# Fitting a nanobody to a fungal xyloglucanase

The target is xyloglucan-specific endo-beta-1,4-glucanase A from Colletotrichum, an enzyme that cuts a plant cell wall polysaccharide. The site in question mixes aromatic side chains with asparagines and acidic residues, and the binder is a nanobody (VHH).

Target sequence: MQFSSYLVSAMLAVTAVASPTPVSIDKRATKMCDAFGSVATGGFTIYHNNWGASKATSGSQCTTFESLKSGSVAWSTSWTWAGGQGQVKSYSNVALEKVNKQLSAVKSIPSKWTWSYTGSSIVADVAYDLWLAPSVGANNKYEIMIWLGALGGAGPISSTGKTIDTPTIAGTKWSLYSGPNGDTTVYSFVAPSQIKSFNGDLNLFFTYLTSKQGVAKTNVITSLQAGTEPFSGTNAVFKTSAYTLTVQ

Starting nanobody: QLQLQESGPGLVKPSETLSLTCTVSGGSIKGYRTIWGWIRQPPGKGLEWIGHIADGGRPIYNPSLENRVTISVDTSKNQFSLKLSSVTAADTAVYYCARFSPHHNDIPTGNPDYRGQGTLVTVSS

Predicted starting complex, target first:
Amino acid sequence: MQFSSYLVSAMLAVTAVASPTPVSIDKRATKMCDAFGSVATGGFTIYHNNWGASKATSGSQCTTFESLKSGSVAWSTSWTWAGGQGQVKSYSNVALEKVNKQLSAVKSIPSKWTWSYTGSSIVADVAYDLWLAPSVGANNKYEIMIWLGALGGAGPISSTGKTIDTPTIAGTKWSLYSGPNGDTTVYSFVAPSQIKSFNGDLNLFFTYLTSKQGVAKTNVITSLQAGTEPFSGTNAVFKTSAYTLTVQ
Amino acid sequence: QLQLQESGPGLVKPSETLSLTCTVSGGSIKGYRTIWGWIRQPPGKGLEWIGHIADGGRPIYNPSLENRVTISVDTSKNQFSLKLSSVTAADTAVYYCARFSPHHNDIPTGNPDYRGQGTLVTVSS
């Protein structure tokens, strides 16, 4: 008396949890010329972000997604801005959003960024823009900028107009400035000369801040951005030919 | 801590002008790279960006409203305002004043970092 057990292999369909993607303005995935717009690519988002354009007396800007190759993003932004002296017109950038990781839990943030600028009379910065909040869901408390380029006498926010320190980080001696912007504290690390091909661990900047500037290790990374703040210039082209960033 | 509070009439007649003021406390309306604006939520619908102004600049408006909307700033009172002209029943909504960051990146589709409690404005005869 033997009954044969037929093993019916139930192929359980793995239910993919489809998360709704944020609504983005997807006007021609290669070029964005309106005040805002974005392109999602490879876990990054490329933003046009012309938030200050109306401060100019004249000008325009267009931002283009160029390619994604093996996790490396290429993009560009072309602009002309006149007037609004000393005022930022935009921040076209590539961003990693919703990082939501405490500084104490970060082992490294390796990043590579190769860029170039062409054009006339350019006043702009080329900078990482890194955001910290006291906890997940809280508003940002710290803005950390890493200026790889300070074109045409562009300068960072500073309470005193003078450096607060000159630390060596990732093999470079930075001029560090600090100042408030509303209810945030801005730390700006300015390179001694343009770094057009950066390769480094961004966590080393956070480690410096937590050990030397009183930033608590319990702060959470909310966003990691890299782009350009134009102030003024003519027929300017900012090009990122390669960009990678991972959080480990 | 920064706080935003809407004030103004909750009832507006059709064809008239809706007028709201946002009072900012716990922080200054002035500042480098600060952005102030208005959003609304019609009944049963999502949030709609109305417009914003960056310190020292002219306002930028939602194209669907731009012919009817004015946003202005009074730095001496730490306030900014909204006027929406020629209102209809379609303009009935909860109105919020808000602060945006330039690095929120997509203000028309993004959430502000601070907003008021909201005030219901009903357009009705």
């Amino acid at each position: 008396m033997q009954f044969s057990s037929y093993l019916v292999s139930a192929m359980l369909a793995v239910t993919a949890v489809a998360s709704p993607t944020p609504v983005s303005i997807d006007k021609r995935a290669t070029k964005m010329c309106d005040a805002f717009g974005s392109v999602a690519t490879g876990g990054f988002t490329i933003y046009h972000n012309n938030w200050g354009a109306s401060k100019a007396t004249s000008g325009s800007q267009c931002t283009t997604f160029e390619s994604l190759k093996s996790g490396s993003v290429a993009w560009s932004t072309s602009w002309t801005w006149a007037g609004g002296q000393g005022q930022v017109k935009s921040y076209s950038n590539v961003a990693l959003e919703k990082v939501n990781k405490q500084l104490s839990a970060v082992k490294s943030i390796p990043s590579k960024w190769t860029w170039s600028y062409t054009g006339s009379s350019i006043v702009a910065d080329v900078a990482y823009d890194l955001w910290l909040a006291p906890s997940v869901g809280a508003n940002n408390k710290y803005e950390i900028m890493i200026w790889l380029g300070a074109l045409g006498g562009a300068g960072p926010i500073s309470s005193t107009g003078k450096t607060i320190d000159t630390p060596t980080i990732a093999g470079t001696k930075w001029s560090l400035y600090s100042g408030p912007n509303g209810d945030t504290t801005v730390y700006s690390f300015v390179a001694p000369s343009q770094i057009k091909s950066f390769n480094g661990d961004l966590n080393l900047f956070f480690t410096y801040l937590t050990s030397k500037q009183g930033v608590a290790k319990t702060n959470v990374i909310t966003s990691l951005q890299a782009g350009t703040e134009p102030f003024s210039g003519t027929n300017a082209v900012f090009k990122t030919s390669a960009y990678t960033l991972t959080v480990q | 801590q920064l706080q935003l509070q809407e004030s103004g009439p909750g009832l507006v007649k059709p064809s008239e002008t809706l007028s709201l003021t946002c009072t900012v406390s716990g922080g200054s309306i002035k500042g480098y790279r600060t952005i102030w604006g208005w959003i609304r939520q019609p009944p049963g619908k999502g949030l709609e960006w109305i417009g914003h102004i960056a310190d020292g600049g002219r306002p930028i408006y939602n194209p669907s409203l731009e012919n009817r909307v004015t946003i202005s700033v009074d730095t001496s009172k730490n306030q900014f305002s909204l006027k929406l002209s020629s209102v209809t029943a379609a303009d009935t909504a909860v109105y919020y004043c808000a602060r945006f960051s330039p690095h929120h990146n997509d203000i028309p589709t993004g959430n502000p970092d601070y907003r008021g409690q909201g005030t219901l404005v009903t357009v009705s005869s």

All structures and effects described here come from computation, with no experimental measurement. Numbering runs sequentially along each chain and follows no antibody scheme. Every swap is in the nanobody, and each mutant is compared with the working design, the best one so far.

At the start, the nanobody's R33, I35, A54 and P102 gather around target W51, while its H52, I107 and P108 meet target F36.

## D106K

What happens when a CDR3 charge is reversed?

Result: D106K is predicted to weaken binding. The aspartate rests against target Y47, whereas the lysine mutant cannot be placed reliably. D106 has no salt bridge to lose, so the contacts leave the cause open.

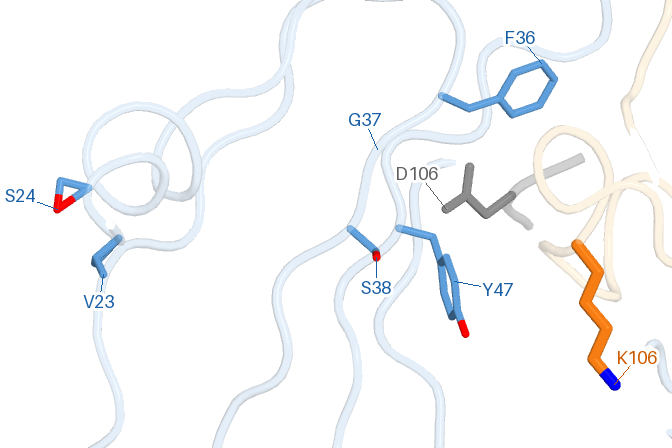
D106K with target residues F36, S38 and Y47, showing the old side chain in gray, the new in orange and the target in blue. Only one of the repeated predictions is pictured each time, with dashes for its possible hydrogen bonds; the text goes by what most predictions agree on, which may be fewer bonds.

## I35W

How does tryptophan compare with isoleucine in CDR1?

Result: I35W is predicted to be strongly deleterious. The isoleucine lies against target W51, and with tryptophan no dependable arrangement emerges. The double ring probably needs more room than is available.

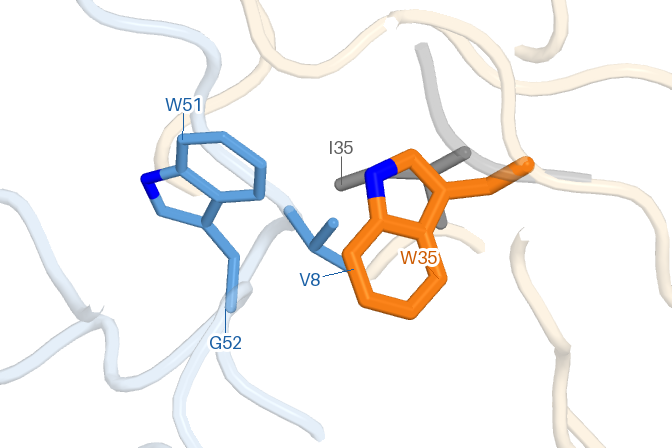
I35W beside target W51 and G52.

## A54W

What does tryptophan do in place of a CDR2 alanine?

Result: A54W is predicted to weaken binding greatly. The alanine already reaches target W51, and the mutant's placement is uncertain. A spot that a methyl group fills may be too tight for an indole.

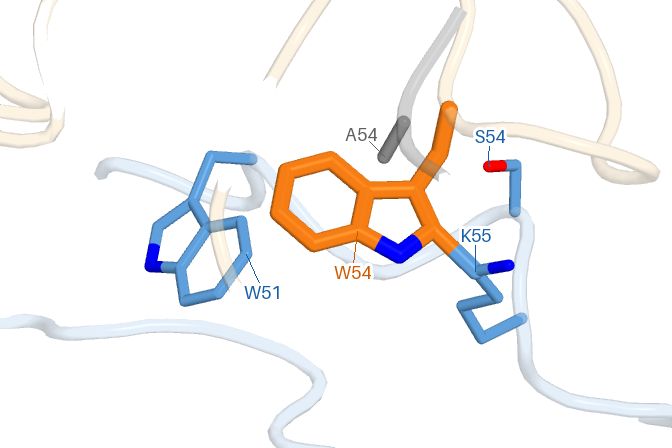
A54W near target W51, S54 and K55.

## N105H

Can histidine stand in for an asparagine in CDR3?

Result: N105H is predicted to be deleterious. The asparagine sits against target Y47 and hydrogen-bonds to target N49, N93 and E97; the mutant has no well-defined binding mode. Histidine is also polar, but its ring presumably cannot reproduce the amide's geometry.

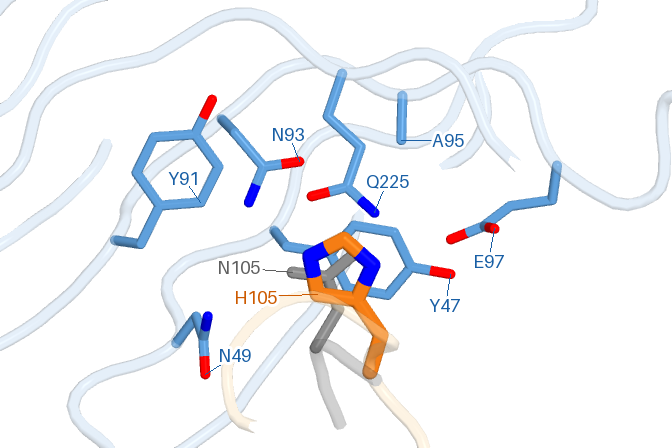
N105H among target Y47, N49, N93 and E97.

## I107L

Does it matter where a hydrophobic side chain branches?

Result: Weaker binding is predicted for I107L. This CDR3 isoleucine leans on target F36, while the leucine mutant yields no trustworthy complex. Because the two side chains are isomers, shape is the likely difference.

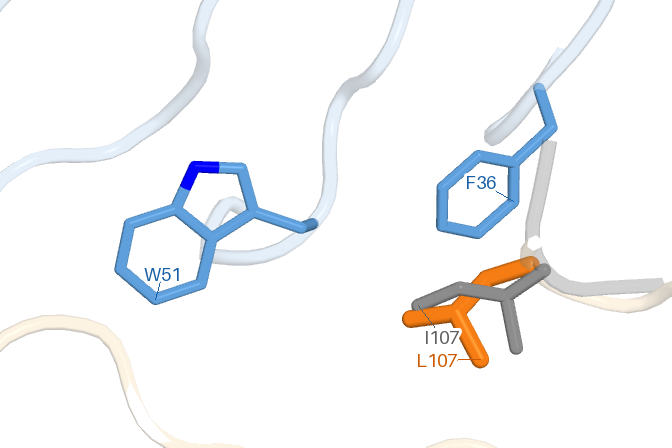
I107L with target F36 and W51.

## R33F

What if a CDR1 arginine becomes aromatic?

Result: R33F is predicted to weaken binding sharply. The arginine lies along target W51 and forms salt bridges with target E143 and E229, but the mutant's position is unresolved. Phenylalanine offers those acids no countercharge, which plausibly explains the loss.

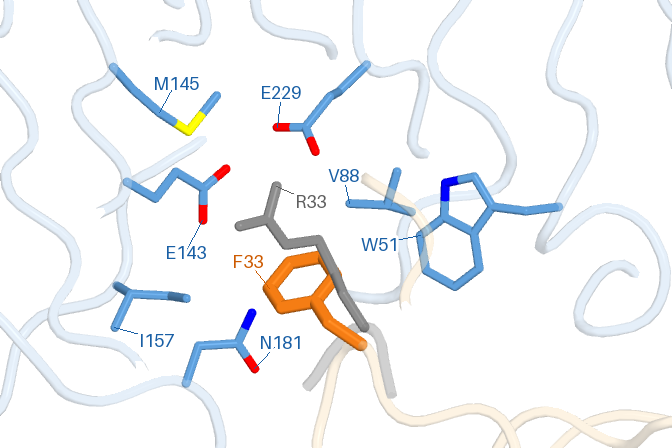
R33F near target W51, E143 and E229.

## G57L

What follows when a CDR2 glycine becomes leucine?

Result: G57L is predicted to be highly deleterious. The glycine only grazes target S54 and K55, and the leucine mutant finds no convincing fit. Those faint contacts do not explain so large an effect.

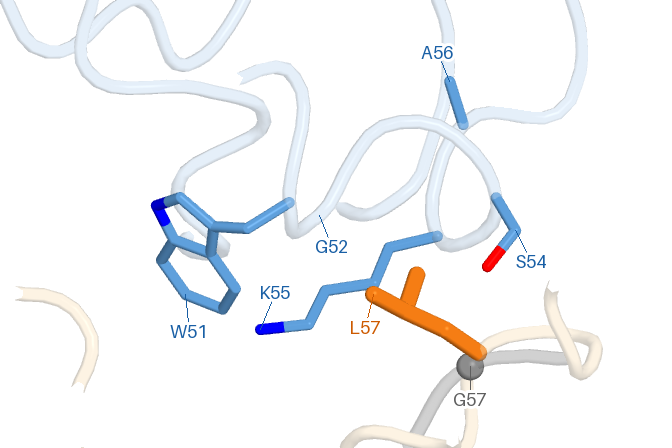
G57L laid onto the earlier design's pose, with target W51, S54 and K55.

## R33K

How does lysine compare with arginine at position 33?

Result: R33K is predicted to strengthen binding and enters the working design. Lysine keeps the contact with target W51 and the salt bridge to target E229, though not the one to target E143. Taken with R33F, this suggests that positive charge matters, but the contacts do not show why lysine is preferred.

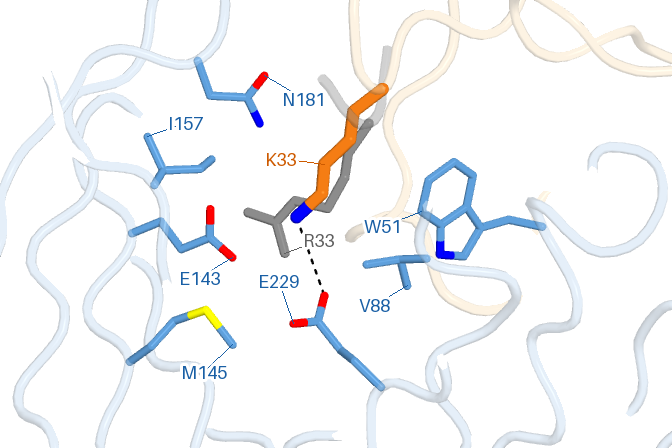
R33K with target W51, E143 and E229.

## N105S

How does a shorter polar residue fare at position 105?

Result: N105S is predicted to weaken binding. Serine holds no consistent contact with the target, probably because it cannot reach the asparagine's partners. The nanobody shifts, and its H103 loses a hydrogen bond to target N140 while gaining a backbone one to target N93.

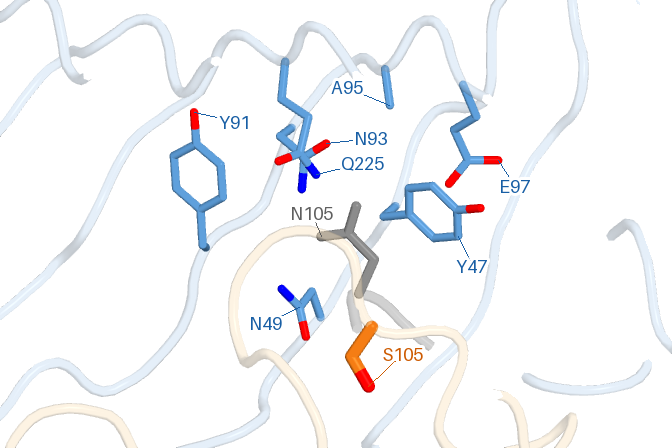
N105S amid target Y47, N49, N93 and E97.

## I60L+S101N

What comes of pairing a CDR2 swap with one in CDR3?

Result: I60L+S101N is predicted to be deleterious. I60 brushes target A35, N50, W51 and S54, of which L60 skims only W51. Unlike the disengaged serine, N101 settles against target W131. The nanobody's H103 picks up target Y91 and D129, hydrogen-bonding to the latter, but loses its bond to target N140. New contacts thus need not mean improvement, and neither swap can be blamed alone.

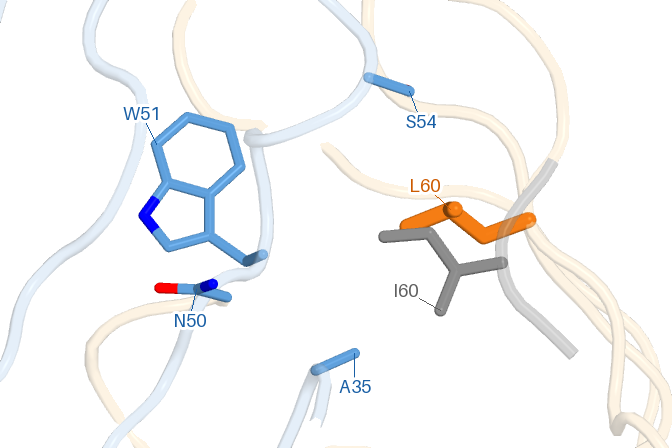
I60L with target A35, N50, W51 and S54.

## T34L+I60L

And if I60L is paired with a CDR1 swap?

Result: T34L+I60L is predicted to be beneficial, and both swaps join R33K in the working design. T34 has no lasting partner, whereas L34 rests on target G182. Position 60 goes from glancing contacts to firmer contact with target A35. Added nonpolar packing may be responsible, but neither swap is tested by itself.

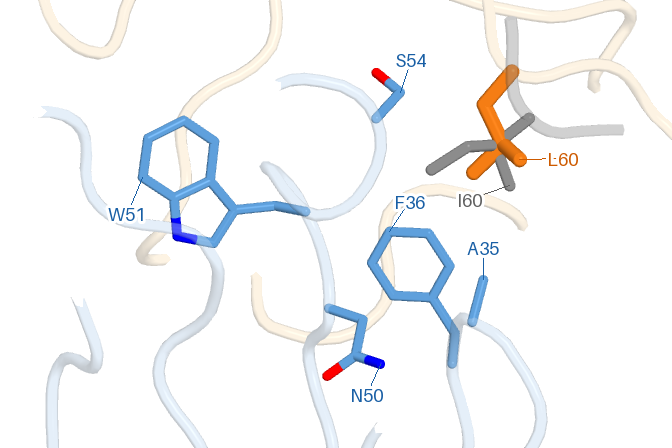
I60L near target A35, F36, W51 and S54.

## G57V

What does valine do in place of the glycine at position 57?

Result: G57V is predicted to strengthen binding and is carried forward. Valine nestles against target K55, which glycine hardly reaches. Elsewhere, nanobody D55 gains a salt bridge to that lysine, framework W49 meets target F36, and nanobody H52 meets target W51. Given the leucine outcome, a compact, beta-branched shape may suit this loop better than a longer hydrophobe.

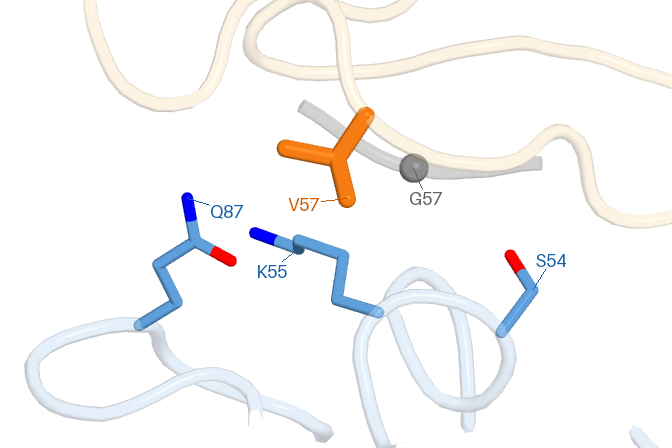
G57V with target S54, K55 and Q87.

## P108G

What happens when a rigid CDR3 proline becomes flexible glycine?

Result: The prediction for P108G is weaker binding. Proline presses against target F36, which glycine merely brushes. Nanobody K33 and D106 also lose their packing against target W51 and Y47 respectively, and L60 loses its backbone hydrogen bond to target S54. Such scattered losses suggest that the proline helps seat the whole nanobody.

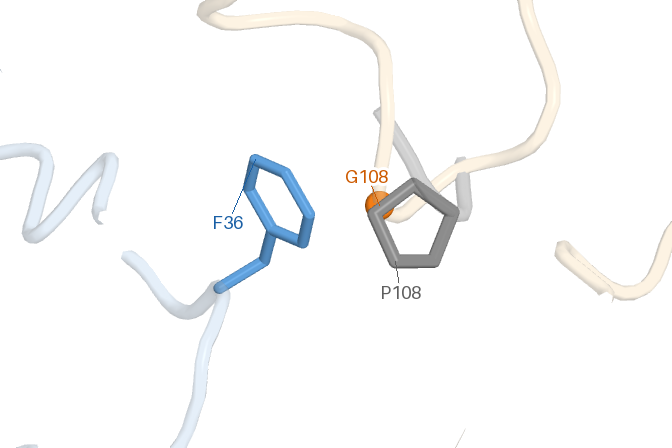
P108G beside target F36.

## V57E

How does glutamate fare next to target K55?

Result: V57E is predicted to be deleterious. Like valine, glutamate lies against target K55, forming no salt bridge, and it adds a hydrogen bond to target Q87. However, nanobody R58 loses its hydrogen bond to the backbone of target K55, and the backbones of P59 and L60 lose theirs to target S54. That cost apparently outweighs the gain.

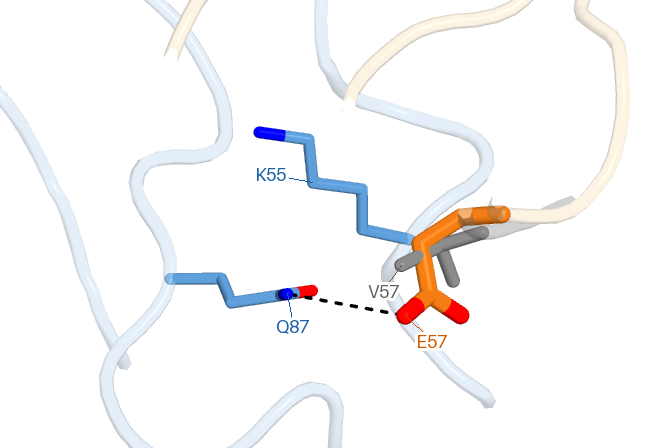
V57E with target K55 and Q87.

## N105G

What if position 105 has no side chain?

Result: N105G is predicted to weaken binding. The hydrogen bonds to target N49, N93 and E97 vanish, leaving only marginal contact with target F36, Y47 and N49. Alongside histidine and serine, this points to a preference for asparagine's particular length and amide group.

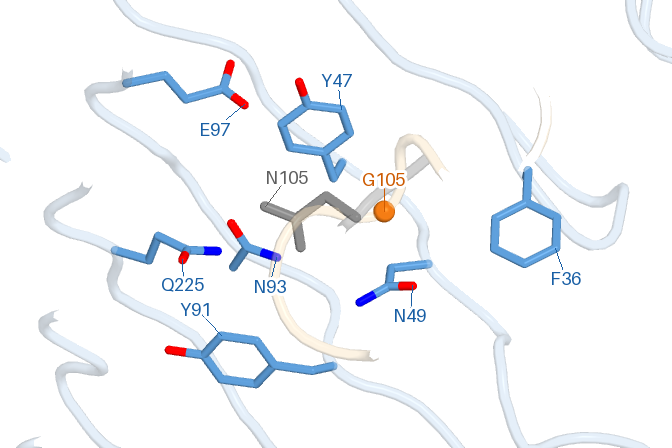
N105G among target F36, Y47, N49, N93 and E97.

## The resulting design and the target's preferences

The best design is R33K+T34L+G57V+I60L. It is predicted to bind far better than the starting nanobody, and its interface is modelled with confidence.

Final sequence: QLQLQESGPGLVKPSETLSLTCTVSGGSIKGYKLIWGWIRQPPGKGLEWIGHIADGVRPLYNPSLENRVTISVDTSKNQFSLKLSSVTAADTAVYYCARFSPHHNDIPTGNPDYRGQGTLVTVSS

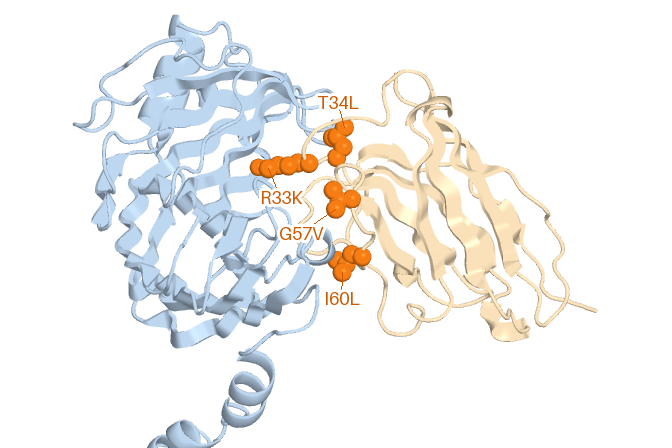
The whole final complex, with the target pale blue, the nanobody pale orange and the side chains changed from the start as orange spheres.

The predictions favor a close fit around the target's aromatic residues. Nanobody K33, I35, A54 and P102 surround target W51, nanobody W49, I107 and P108 cover target F36, and H52 spans both. Position 33 does best with a positive charge, lysine especially, facing target E229, and position 105 with asparagine facing target N49, N93 and E97. Nanobody R99 and Y114 make polar contacts with target D183, though neither is varied here.

In CDR2, the predictions favor valine at 57 against target K55, with the neighbouring hydrogen bonds to target S54 intact. Leucines at 34 and 60 are supported as a pair. The swaps to avoid, by the same predictions, are above all tryptophan at 35 or 54, phenylalanine at 33 and leucine at 57, followed by glutamate at 57, histidine, serine or glycine at 105, lysine at 106, leucine at 107, glycine at 108 and the combination I60L+S101N.